Q: A lysine sits on a loop beside the helices at this site on the target, a BRCT domain-containing protein. How does a minibinder fare there as it is edited?

The target sequence: MIDLTRMHVSFTGRLKTMNRKQAMALASACGAFSQTQPTASTQLIVVGVIEKPFTEELSTKKIAYAHEFNLPTINELQFLEWCELKIAQRIQNLE

The starting binder: MEEEEEEEELIEILAALLALFRSMVRNAEKKGDGEDKEAEKLFQKLIKLVEDALEERSEKEEA

A: The binder has two helices joined by a loop, and each round edits the current lead. Every structure and every effect on binding here is computed, not measured.

Q: What do M24Y and K31Y in the binder's first helix, plus D33Q in its loop, do to the strength of the complex?

A: They are predicted to weaken it. Neither the start nor this variant docks convincingly, so no contact explains the drop. The start remains the current lead.

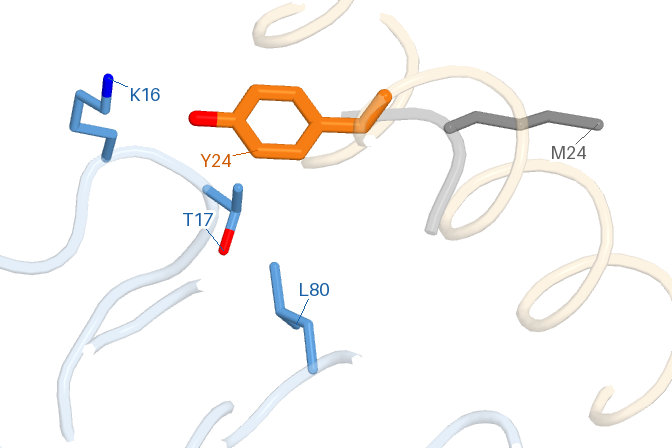
M24Y near target Lys16, Thr17 and Leu80, with the old binder overlaid on the new pose, the old side chain gray, the new one orange and target residues blue. In every panel, a dashed line is a polar contact in that particular model; the discussion ignores those that don't recur across predictions.

Q: Is the variant with L20V and A53W, one in each helix, predicted to improve on the current lead?

A: No, it is a step backward. One side chain shrinks and the other grows greatly, but the binder's placement stays too uncertain to say which matters.

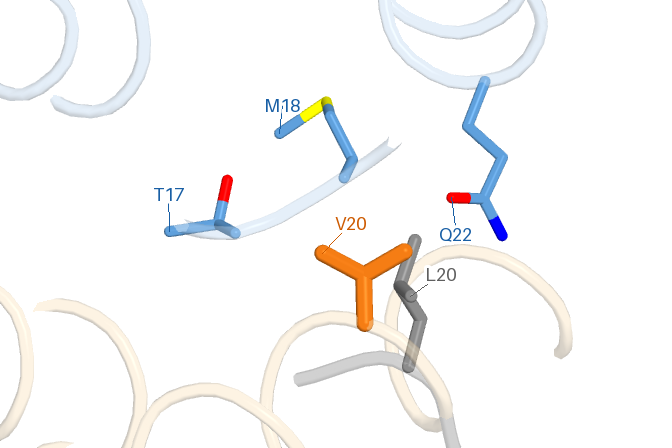
L20V near target Thr17, Met18 and Gln22, with the old binder overlaid on the new pose.

Q: Is binding worse or better with L17A in the first helix and D36P, L49F and E56I in the second?

A: Worse, by prediction. Alanine removes hydrophobic bulk and proline can disturb a helix, but with no reliable pose these are only possible causes.

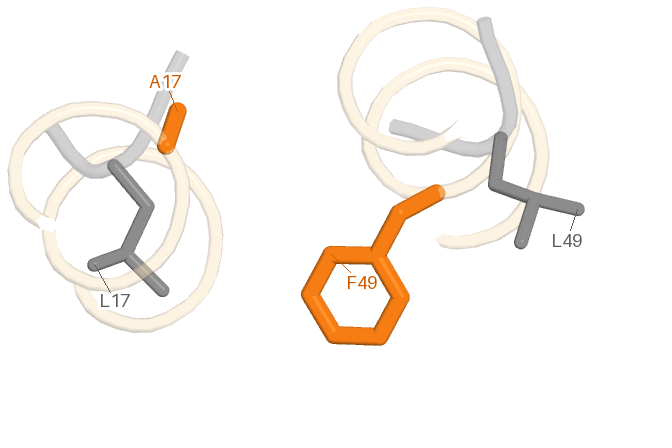
L17A and L49F, with the old binder overlaid on the new pose and no target residue close enough to draw.

Q: What do K31D in the first helix and L42I in the second do to the complex?

A: They strengthen it in the model, and this becomes the current lead. A well-defined pose appears, with binder Ile42 resting against target Leu80, Glu81 and Glu84. Isoleucine suits a leucine and the carbon stems of glutamates. Binder Asp31 makes no lasting contact, though its charge reversal could still contribute.

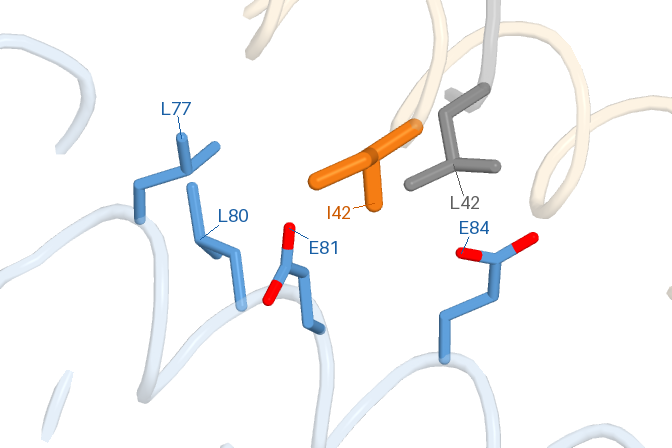
L42I beside target Leu77, Leu80, Glu81 and Glu84.

Q: Is L14M in the first helix with K45L in the second an expected improvement?

A: No, a large step backward. Binder Leu14 lies against target Ile91 in the lead, and binder Lys45 against target Glu84. The variant loses its defined pose. A more flexible methionine, or the loss of a positive charge beside an acid, could be responsible.

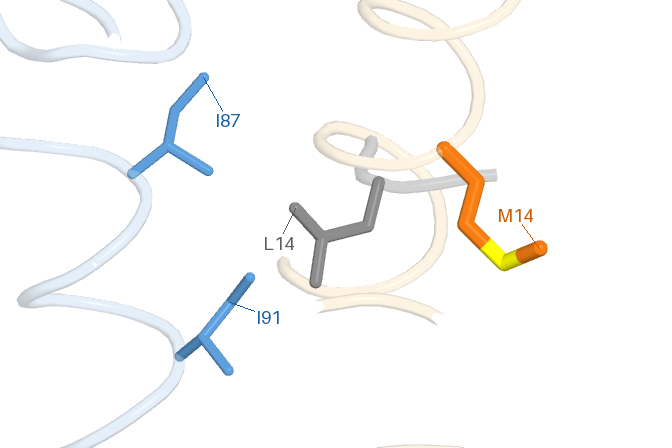
L14M near target Ile87 and Ile91, with the variant overlaid on the earlier design's pose.

Q: Is binding worse or better with M24F in the first helix and E56R in the second?

A: It is predicted to be better, and both are kept. Binder Glu56 sits near the like charge of target Glu95, whereas Arg56 forms a salt bridge with it, plausibly turning repulsion into attraction. At binder position 24, methionine touches target Met18 and phenylalanine touches Thr17. Binder Leu20 and Phe43 now meet Met18, while binder Phe21 leaves target Leu26 and Ile87. Neither edit can be credited alone.

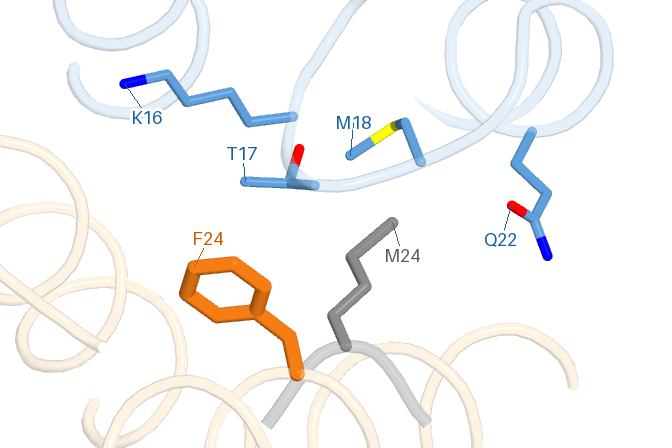
M24F beside target Lys16, Thr17, Met18 and Gln22.

Q: What do E38K and K45R, both in the second helix, do to the strength of the complex?

A: Nothing notable is predicted, so the lead stands. Binder Arg45 keeps lysine's contact with target Glu84 and adds a salt bridge. Binder position 38 touches target Leu77 with either charge, while binder Phe43 loses target Met18. A new salt bridge does not guarantee a net gain.

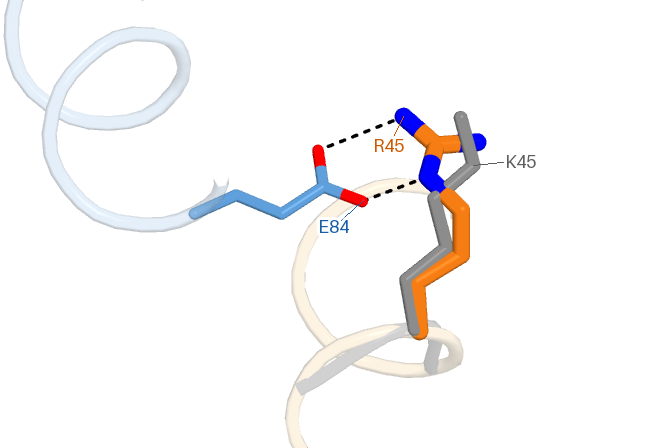
K45R beside target Glu84.

Q: Are Q44D and L49A, in that same helix, predicted to improve on the lead?

A: No, they are a major setback, and the pose becomes unreliable. Binder Leu49 covers target Ala88 in the lead, a contact alanine may be too short to keep. Binder Gln44 has no stable target contact, but aspartate is a poorer helix former and adds negative charge. Either edit could matter.

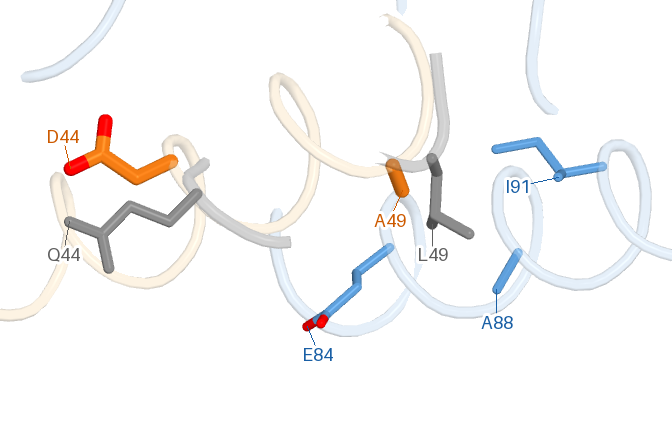
L49A and Q44D, shown with target Glu84, Ala88 and Ile91.

Q: Is binding worse or better with E7I and E9A in the first helix, plus E38K?

A: Far worse in the prediction, with no dependable pose. In the lead, binder Glu7 touches target Leu94, Glu38 touches target Leu77, and Glu9 has no regular partner. E38K is tolerated alongside K45R, which casts suspicion on the other two edits without isolating either.

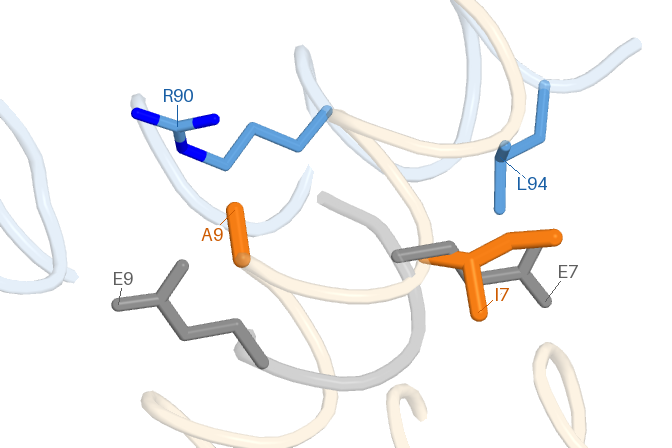
E7I and E9A, shown with target Arg90 and Leu94.

Q: What do I13V and L20A, in the first helix, do to the complex?

A: They weaken it, as modelled. Binder Leu20 reaches target Met18 and Gln22, but alanine keeps only Met18. Binder Val13 settles against target Ala29 and Ile87, where isoleucine only grazes Ala25 and Ala29, and binder Glu9 pairs with target Arg90. However, contacts with target Leu94 and Glu81 slip, as does binder Leu14's contact with Ile87. The smaller side chains may shift the helix's seating.

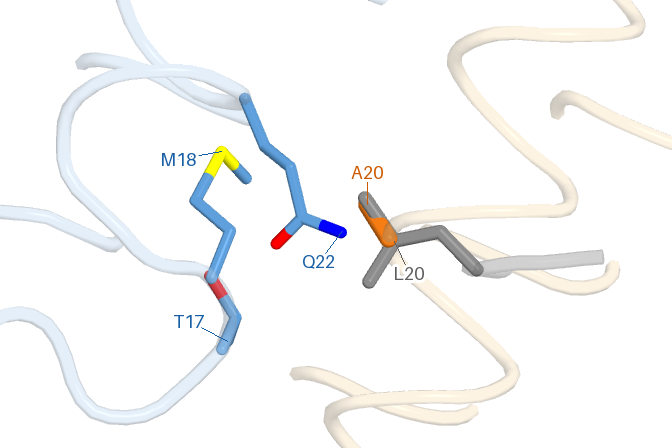
L20A beside target Thr17, Met18 and Gln22.

Q: Is E6R in the first helix, combined with E38K, a predicted improvement?

A: No, it is roughly equal, and neither is kept. Binder position 6 stays clear of the target, and position 38 still touches target Leu77, probably through the carbon stem that glutamate and lysine share. A new salt bridge from binder Asp33 to target Lys16 brings no evident gain.

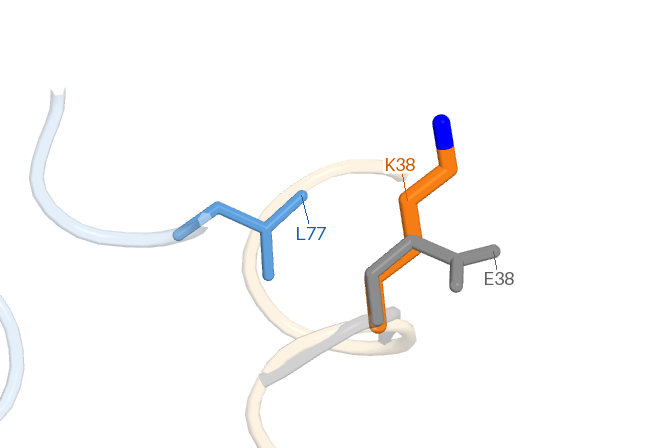
E38K beside target Leu77.

Q: Is binding worse or better with D33S in the loop and E35D, L46I and V50I in the second helix?

A: Better, computationally, giving a new lead. Binder Ile50 reaches target Ile87, which the shorter valine does not. Ile46 retains target Glu84 and Ile87, Asp35 preserves the salt bridge to target Lys16, and Ser33 has no firm contact.

The first helix adjusts too. Binder Leu17 trades target Leu26 for Ile87, Phe21 regains Leu26 and Leu10 meets Leu94, while Leu14 leaves Ile87 and Leu20 leaves Met18. Closer hydrophobic packing around Ile87 is a plausible cause, though the edits are not separated.

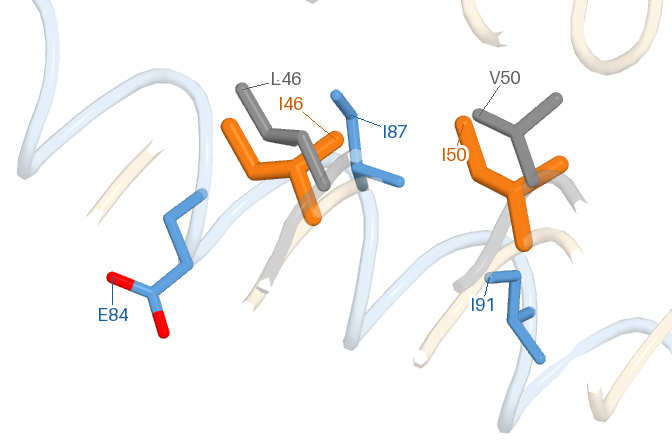
L46I and V50I, shown with target Glu84, Ile87 and Ile91.

Q: What do F21M in the first helix and D36S and K45R in the second do to the complex?

A: They are expected to strengthen it, and all carry forward. Binder Met21 keeps target Leu26 but gives up Ile87. Arg45 again bridges to target Glu84, and Ser36 only brushes the target's loop. Binder Asn27 now hydrogen-bonds to the backbone of target Thr17, and Ser33 to target Lys16, while Ile42 loses target Leu77 and Glu81. Better anchoring of that loop may explain the gain.

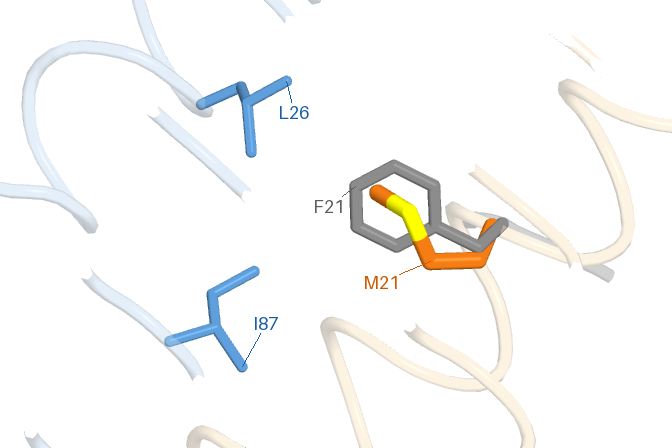
F21M beside target Leu26 and Ile87.

Q: Are E3K and E12R, in the first helix, predicted to improve on the lead?

A: Yes, and both are adopted. Neither position holds a target contact before or after, so contacts do not explain it. Reducing the negative charge of this glutamate-rich helix might ease repulsion within it or with the target's acids.

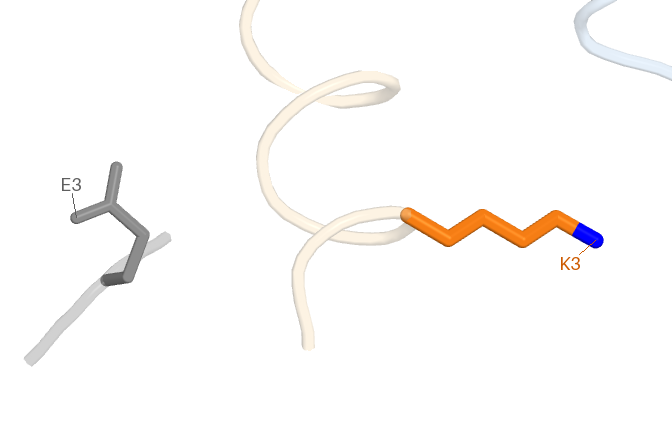
E3K, with the old binder overlaid on the new pose and no target residue close enough to draw.

Q: Is binding worse or better with E6R in the first helix and L49A and E62A in the second?

A: Better, the model predicts, and this becomes the lead. Binder Ala49 gives up leucine's contact with target Ala88 and just skims Ile91, and binder Phe43 loses target Met18. Positions 6 and 62 stay off the target. The contacts offer no reason for the gain, though negative charge falls again. Leu49 is evidently dispensable here, so the earlier drop with L49A may reflect Q44D or the different background.

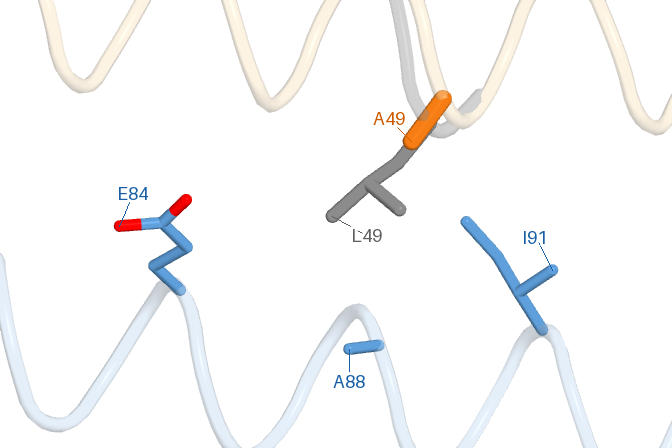
L49A, shown with target Glu84, Ala88 and Ile91.

Q: What do L10F and F24Q in the first helix, with D35Y and A39P in the second, do to the complex?

A: They weaken it greatly in the prediction. Binder Tyr35 loses aspartate's salt bridge to target Lys16. Gln24 hardly reaches target Gln22, where phenylalanine covers both Met18 and Gln22. Phe10 keeps target Arg90 and Leu94 but loses Asn93. Pro39 gains target Glu76 and Leu77, yet may distort its helix. Binder Asn27's hydrogen bond also goes, so the damage could have several sources.

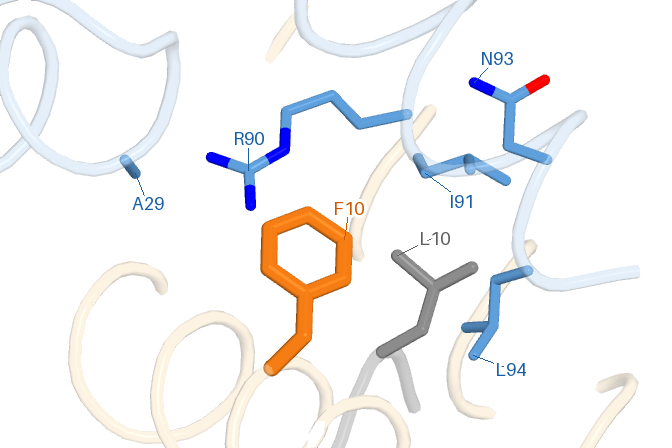
L10F, shown with target Ala29, Arg90, Ile91, Asn93 and Leu94.

Q: Are I13L and F24R in the first helix, with S36E in the second, an expected improvement?

A: No, a steep decline. Binder Leu13 loses isoleucine's contact with target Arg90, Arg24 lies on target Thr17 and Met18 instead of Met18 and Gln22, and Glu36 meets target Lys16. Binder Glu7 gains a salt bridge to Arg90, but Leu10, Leu14 and Leu17 leave target Leu94, Ile91 and Ile87, respectively. That suggests the first helix slips out of its hydrophobic register.

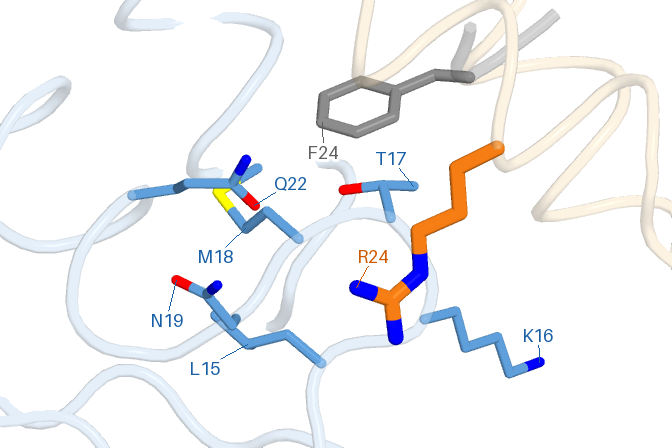
F24R near target Lys16, Thr17, Met18 and Gln22, with the old binder overlaid on the new pose.

Q: Is binding worse or better with S33W in the loop and R45H in the second helix?

A: Much worse, by prediction. Histidine is shorter than arginine and mostly uncharged, and binder His45 loses the salt bridge to target Glu84. Trp33 drops serine's light contact with target Lys16, and binder Asn27 and Leu20 let go of target Thr17 and Gln22. Either the lost charge pair or a disturbed loop could account for it.

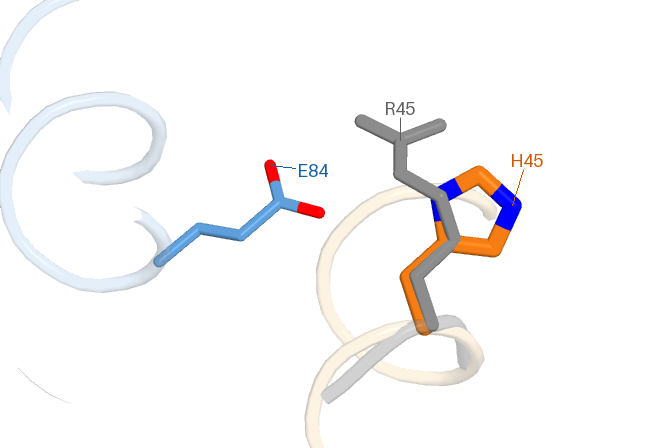
R45H beside target Glu84.

Q: Which design is best overall?

A: The lead reached with E6R, L49A and E62A. It is predicted to bind far better than the start, with a confidently modelled interface.

Its sequence: MEKEEREEELIRILAALLALMRSFVRNAEKDGSGDSKEAEKIFQRIIKAIEDALERRSEKEAA

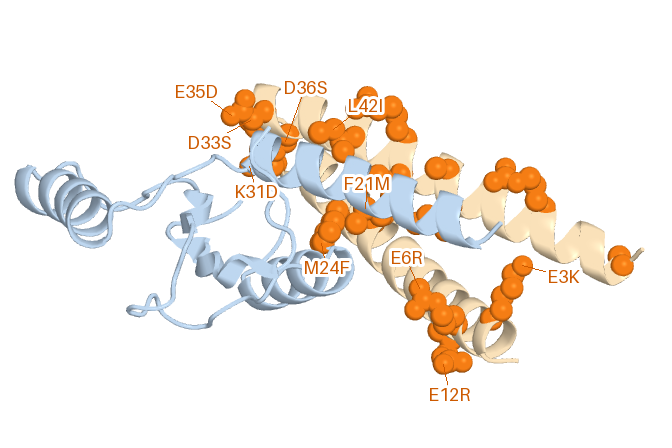
The final complex, with the target pale blue, the binder pale orange and side chains that differ from the start as orange spheres.

Q: What does this target want from a binder?

A: The predictions favor hydrophobic side chains along its helices. Binder Leu10, Leu14 and Leu17 meet target Leu94, Ile91 and Ile87, respectively, and Met21 meets Leu26. From the second helix, Ile42 covers target Leu80, while Ile46 and Ile50 share Ile87. Binder Leu20 and Phe24 supply nonpolar bulk by target Gln22, with Phe24 also covering Met18.

At the edges, they favor matched polar groups: an acid at binder position 35 for target Lys16, Asn27 for the Thr17 backbone, and a long positive side chain at 45 for Glu84. Fewer glutamates away from the interface also accompany gains.

They disfavor combinations that shrink binder Leu20, put a polar residue at 24, remove the charge at 35 or 45, or place proline in the second helix. These edits all come in groups, so each warning is an inference.